# Side-chain swaps in a minibinder against mitochondrial fission 1 protein

The target is mitochondrial fission 1 protein from Schizosaccharomyces.

Target sequence: MSSCSADSYGQHIRNRFESEQPNPSVGTTFEYGWYLISRRCSQDVEEGIAMLRRCMEYDLTLYRESMYSIALGYSFLKRYDDARYCTMALLREYPNDAETIKLHAELKEMRDREVIAASSCIAACTATTFGLLLASWIHRLVTNDR

Starting binder sequence: MSKEEILKLLEKLSKEVKPGRRGTRRVKKSQNEELAEAFAKAVEIADEEDRSIVEGYANFIGFFMSEEDVKELIKKLKEAAKK

Backbone model:
């Protein structure tokens, strides 16, 4: 398994995934794969990509979110052609998906330029998703920072 | 409600958030209410060890939500925190 250390959430979701063996639910598999892709570790990201590919094979309702996360994983690995293959496939199914259109264009620019680490572009795209906004408010409430 | 029960509830809700179409990532009003109630309870009983777990669930669940639904959820959480 990965050698990267996990925070408490990561350890929690890994434990849940392991407790569901040998037949983990697709939801748990997706959540863990999604988490692995969010790590700054190539080994974890590659594992997360593989897990999400299995998820969308079993449950096509996860196709969009799996392919989008896989594209982000490939971008972190600097595999921009693989990432753009994923966003192209997404645009065939969801041609008006604004986030995918933006990511697809950004991947072309990163591939064409000598820009180090797309993480700032990817983080901006991912950071403007609303999970981080919600998590920041939960953090304020848990620390009672009024 | 115990620590273990609230973590199980967050797990259940995380599996029920429908991964979906991006422009239609709207949750039902009842789901938003369930999420607000669950996170409010989690905030109330979370200790330091659980903070990362609760925040991780928030990040994951919010990944699937629209801006409007997240803003609504935050408003409900703010209201709960006033008590």

All structures and binding effects here are computed rather than measured, so experiments could tell a different story.

## Step 1: E11D/F63S

What does E11D/F63S do to the starting binder?

Prediction: The pair is tolerated without a gain, so the template, meaning the best design so far, stays the same. Binder D11 keeps the salt bridge to target R16 and adds a hydrogen bond to target H12. Binder F63 rests against target W34, E65 and Y68, whereas serine hydrogen-bonds to the backbone of target T128. New polar contacts may offset the lost packing.

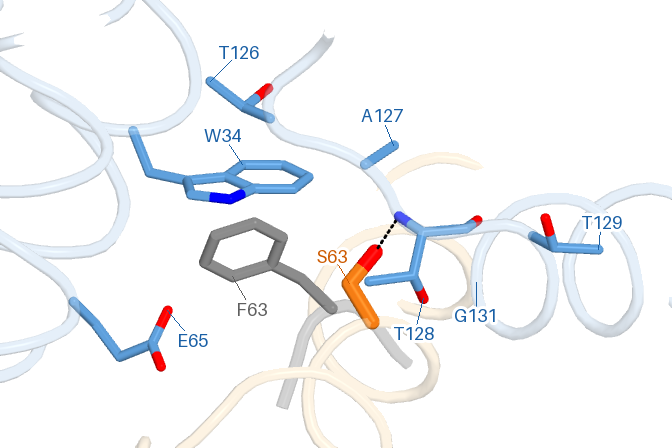
F63S near target W34, E65 and T128, with the old side chain gray, the new one orange and target residues blue. The close-ups each come from a single predicted structure, whose polar contacts are dashed; the description keeps to bonds found in a majority of the models.

## Step 2: F60W/F64Y

How do the larger rings of F60W/F64Y fare in binder helix 3?

Prediction: The variant underperforms badly in silico. Binder F60 sits against target F30, E31 and W34, and binder F64 against target F30 and E65. With both replaced, the binder cannot be placed reliably. Crowding is plausible, but neither swap can be singled out.

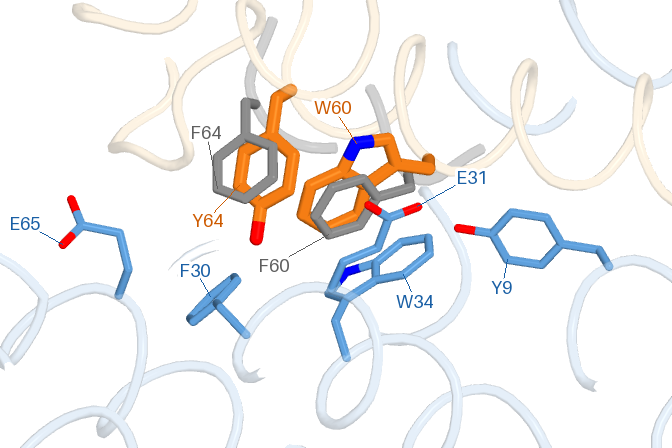
F60W/F64Y beside target F30, E31, W34 and E65.

## Step 3: F60R

What if F60R brings a positive charge near target E31?

Prediction: The effect is strongly negative, and no dependable binding arrangement emerges. Arginine could in principle pair with glutamate, but it probably cannot replace a phenyl ring against target F30 and W34.

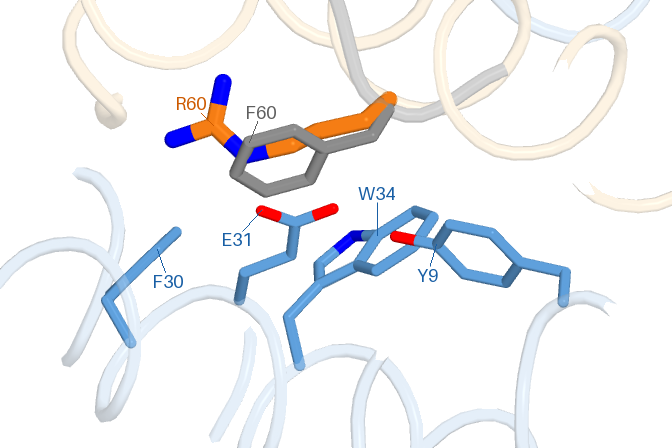
F60R overlaid on the template pose, with target F30, E31 and W34.

## Step 4: P19Y

What follows from P19Y in binder strand 1?

Prediction: The modelled interaction is essentially unchanged, and the swap is not kept. Proline contacts target E65, while tyrosine only grazes target T61, suggesting that this position contributes little in the current pose.

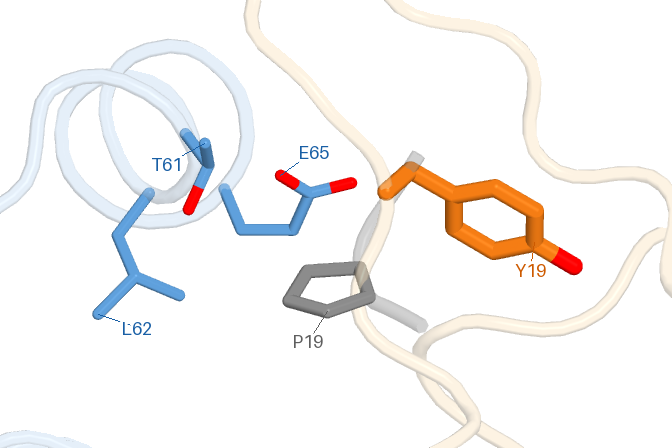
P19Y near target T61, L62 and E65.

## Step 5: E55L/N59R

How does binder helix 3 respond to E55L/N59R?

Prediction: The pair is computed to be neutral, so the template stands. Binder L55 gives up a hydrogen bond to target H139 but lies against target A135, I138 and H139. Binder R59 keeps contact with target W34 and trades target G131 for L132.

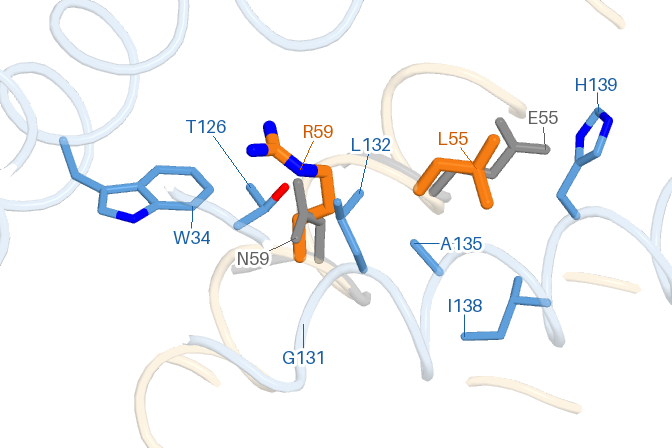
E55L/N59R among target W34, L132, A135, I138 and H139.

## Step 6: E55D/F63M

What is the effect of E55D/F63M in the same helix?

Prediction: The variant performs about as well as the template in silico and does not replace it. The shorter binder D55 scarcely reaches target I138 and H139. Binder M63 stays on target W34 and meets target F30 in place of E65 and Y68. Both positions appear adaptable here.

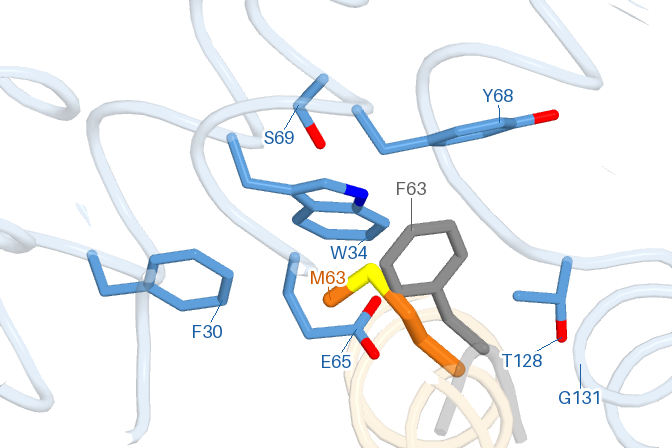
F63M with target F30, W34, E65 and Y68.

## Step 7: F63W

What happens with F63W alone?

Prediction: The swap is advantageous and enters the template. Tryptophan keeps contact with target W34 and exchanges target E65 and Y68 for T129, while binder Y57 gains target I13. The broad indole may span this site better than phenylalanine, methionine or serine.

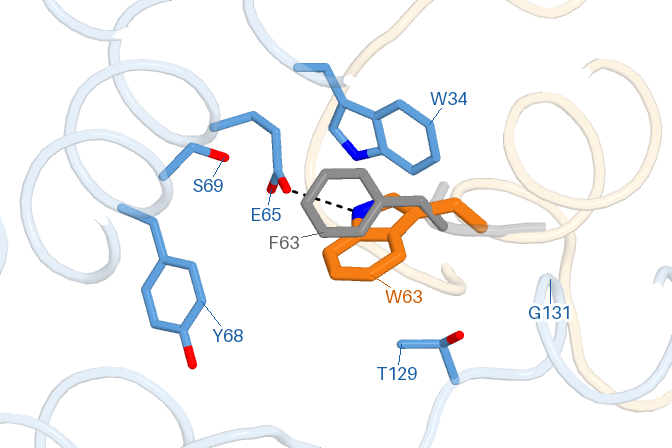
F63W with target W34, E65, Y68 and T129.

## Step 8: F60N

How does the small polar side chain of F60N fare?

Prediction: The swap is highly damaging, leaving no trustworthy pose. An amide offers little surface to target F30 and W34. Together with the earlier arginine and tryptophan variants, this suggests a site suited to both the size and the nonpolar character of phenylalanine.

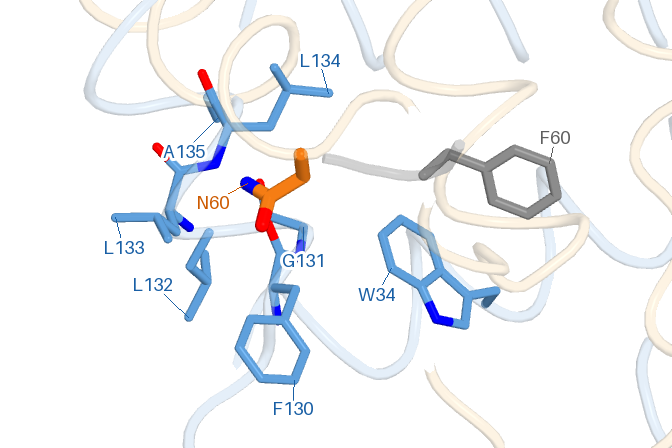
F60N overlaid on the template pose, with target W34, G131 and L134.

## Step 9: G20E/E67D

What does G20E/E67D do in binder strand 1 and helix 4?

Prediction: The variant outperforms the template in silico, and both swaps carry forward alongside F63W. Binder E67 leans on target F130, whereas D67 hydrogen-bonds to target T129. Binder G20 brushes target E65, and E20 has no lasting partner.

The binder also shifts. Its R22 backbone now hydrogen-bonds to target Y94, and its G23 backbone to that of target R64, while binder F39 leaves target I138. This rearrangement may explain the gain, but neither swap is tested alone.

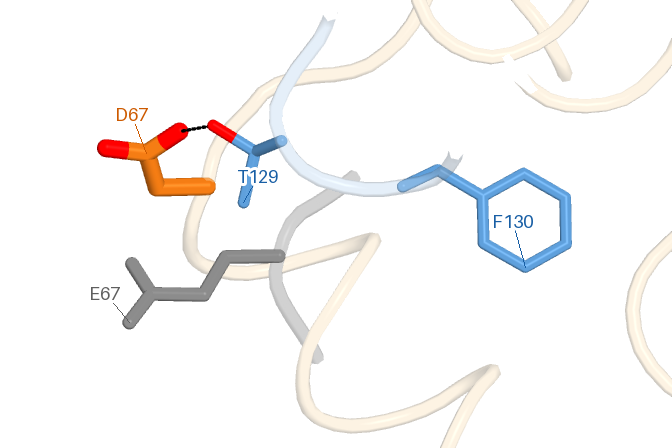
E67D beside target T129 and F130.

## Step 10: F39D

What if F39D puts an acid in binder helix 2?

Prediction: The change is computed to be very unfavorable. In the template, binder F39 now nestles against target F130 and L134. Aspartate gives no reliable pose, probably because a charge is costly to bury against these nonpolar side chains.

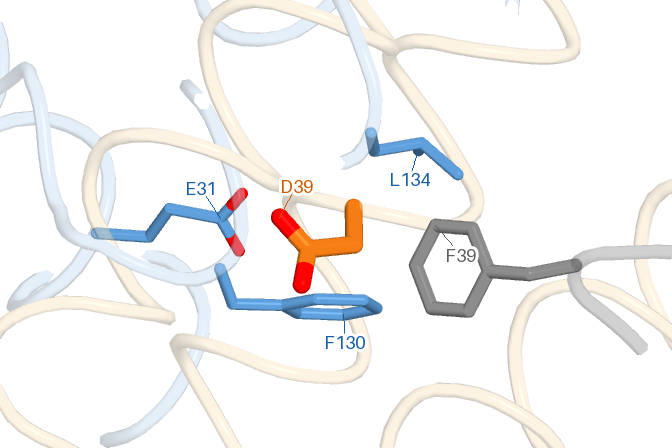
F39D overlaid on the template pose, with target E31, F130 and L134.

## Step 11: V43L/N59S

How does V43L/N59S, spanning binder helices 2 and 3, compare?

Prediction: The modelled interaction gets weaker. Binder N59 hydrogen-bonds to target T128 through both side chain and backbone, whereas serine only skims the surface. Binder L43 keeps target I138 but trades target W137 for L141. The lost hydrogen bonds are a plausible cause, though the leucine may contribute.

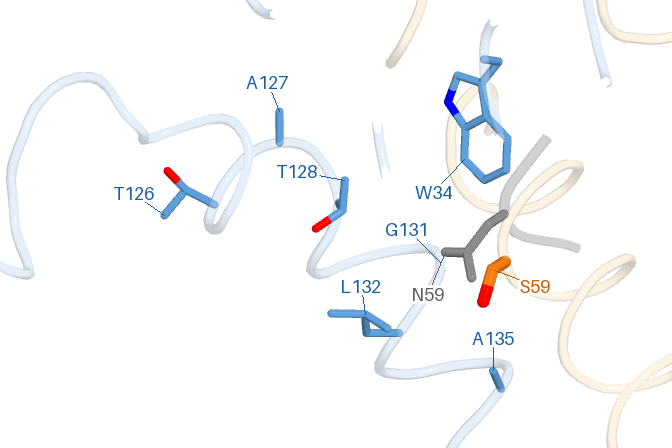
N59S near target W34, T126, T128 and G131.

## Step 12: F39I

What comes of F39I, which keeps the position nonpolar?

Prediction: It underperforms by a wide margin in silico. Isoleucine does not maintain the contacts with target F130 and L134, and the binder shifts, losing backbone bonds to target T61, R64 and Y94. Hydrophobicity alone seems insufficient without the ring's reach and shape.

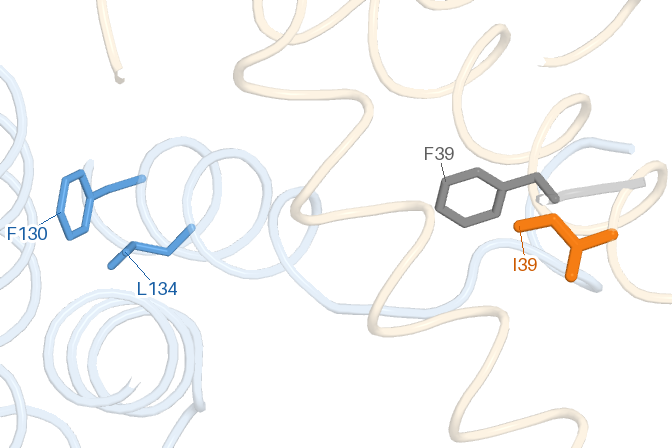
F39I beside target F130 and L134.

## Step 13: E55F/W63F

What happens when E55F/W63F adds one phenylalanine and restores another?

Prediction: The effect is large and negative. Binder position 55 moves from target A135 to H139, V142 and T143. Binder F63 retains target W34 and Y68 but loses T128. In the shifted pose, binder F39 also leaves target F130 and L134. Undoing F63W probably accounts for some of the loss, but the shares are unknown.

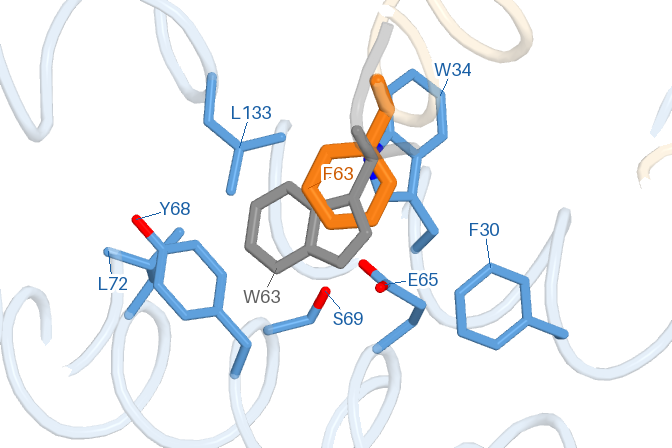
W63F among target F30, W34, E65 and Y68.

## Step 14: I74Y

How does binder helix 4 take I74Y?

Prediction: The modelled interaction gets much weaker. Isoleucine touches target F130 and L133, while tyrosine touches target L133 and W137. The binder loop also loses its backbone bonds to target R64 and Y94, so the bulkier ring may disturb the fit well beyond its own site.

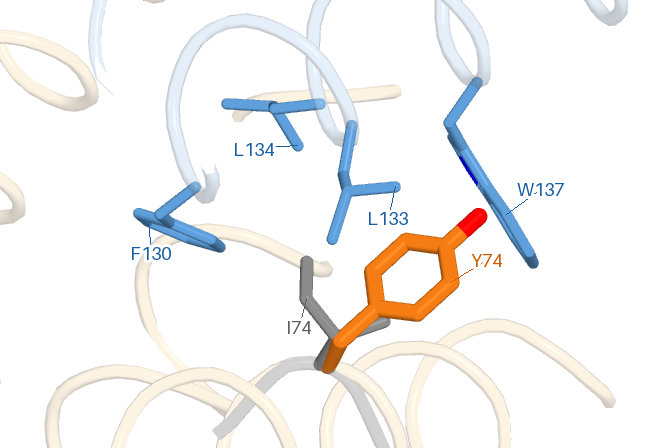
I74Y with target F130, L133 and W137.

## Step 15: R25Y

What does R25Y change in binder strand 2?

Prediction: The swap is computed to be unfavorable. Arginine forms a salt bridge with target D59, hydrogen-bonds to target T61 and lies along target L62. Tyrosine holds none of these, and the neighboring backbone bonds disappear, suggesting that arginine anchors this segment.

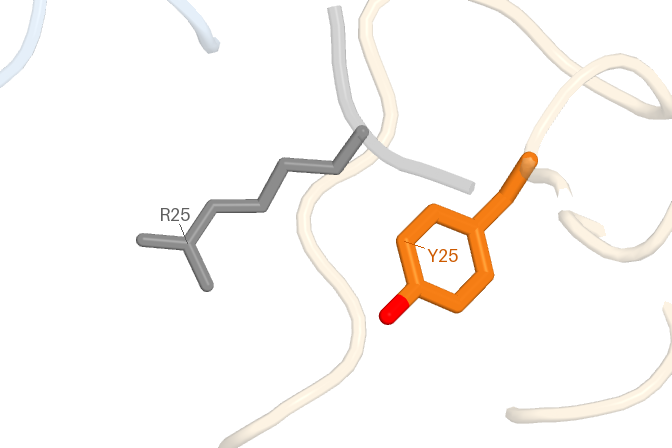
R25Y, with the old binder overlaid on the new pose.

## Step 16: A58R/D67S

What results from A58R/D67S in binder helices 3 and 4?

Prediction: The pair is severely damaging, and no convincing complex forms in the model. Binder A58 tucks against target F130 and L134, where a long charged side chain probably fits poorly. Replacing binder D67, which hydrogen-bonds to target T129, could also matter.

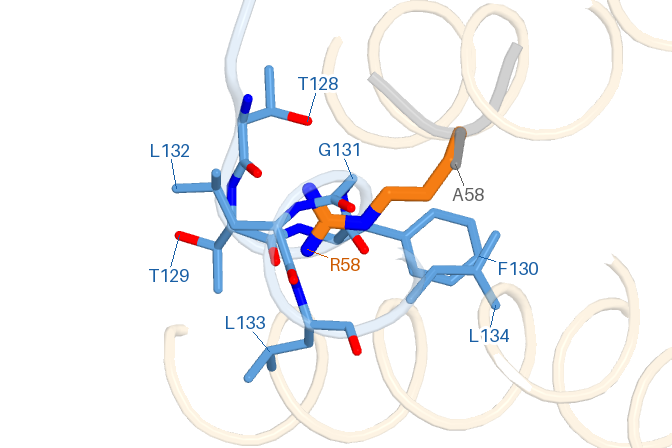
A58R overlaid on the template pose, with target F130, G131 and L134.

## Step 17: K15H

How does K15H in binder helix 1 fare?

Prediction: The variant falls far below the template in silico. Lysine forms a salt bridge with target E20, despite the like charge of nearby target R16. Histidine, shorter and mostly uncharged, touches target G27 instead. The binder shifts and loses its loop backbone bonds to target R64 and Y94, perhaps because the salt bridge helps orient it.

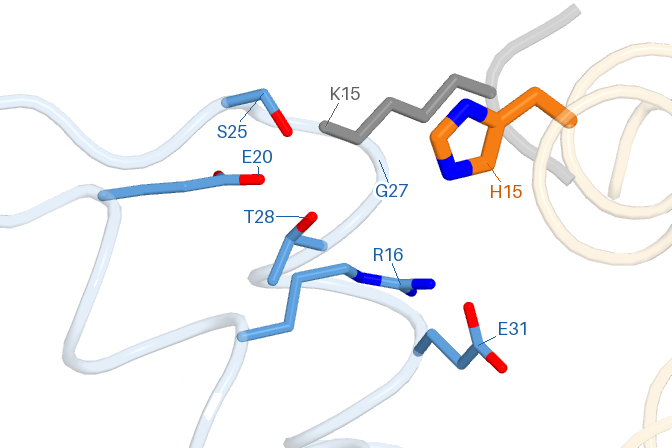
K15H near target R16, E20 and G27.

## Step 18: G56K/F64N

What does G56K/F64N do in binder helix 3?

Prediction: The pair is computed to be strongly unfavorable, with no credible pose. Binder G56 just reaches target Y9, so lysine may crowd that spot. Asparagine removes the ring that meets target F30 and E65. Either swap, or both, could be responsible.

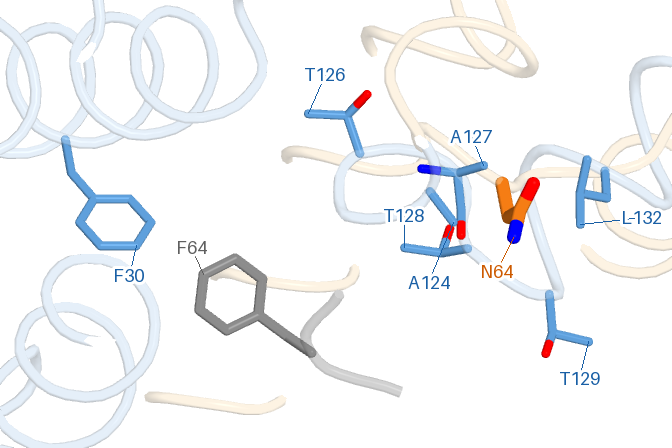
F64N overlaid on the template pose, with target F30, T126 and T128.

## The final template: G20E/F63W/E67D

The best design comes from step 9 and far outperforms the starting binder in silico.

Final binder sequence: MSKEEILKLLEKLSKEVKPERRGTRRVKKSQNEELAEAFAKAVEIADEEDRSIVEGYANFIGWFMSDEDVKELIKKLKEAAKK

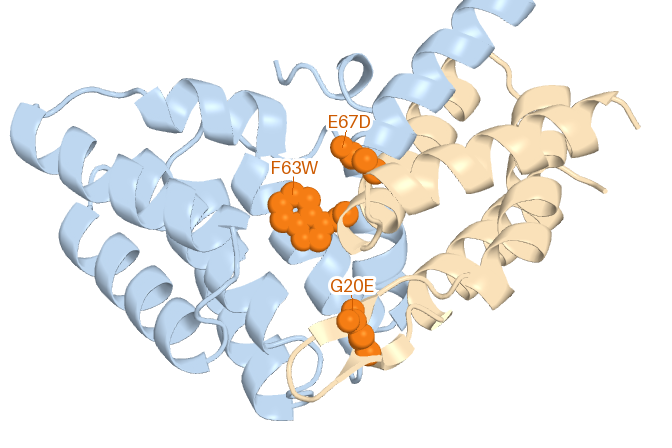
The whole final complex, with the target pale blue, the binder pale orange and the G20E/F63W/E67D side chains as orange spheres.

## What this target wants from a binder

The predictions favor closely fitted packing on two target patches. Around target F30 and W34, they favor binder F60 and W63, with F64 alongside, although F64 is only swapped in pairs. Along the target helix bearing F130, L133 and L134, they favor a phenyl ring at binder 39, isoleucine over tyrosine at 74 and probably a small residue at 58.

Polar contacts appear to set the orientation. The favored design pairs binder K15 with target E20 and binder R25 with target D59, while the backbone of binder residues 22 to 24 bonds to target T61, R64 and Y94. Binder N59 and D67 hydrogen-bond to target T128 and T129 respectively, though their individual value is untested.

The predictions argue against charged or small polar residues at binder 39 and 60, and against giving up the basic side chains at 15 and 25. Even a nonpolar replacement such as F39I can be costly in the model, so shape needs as much attention as chemistry.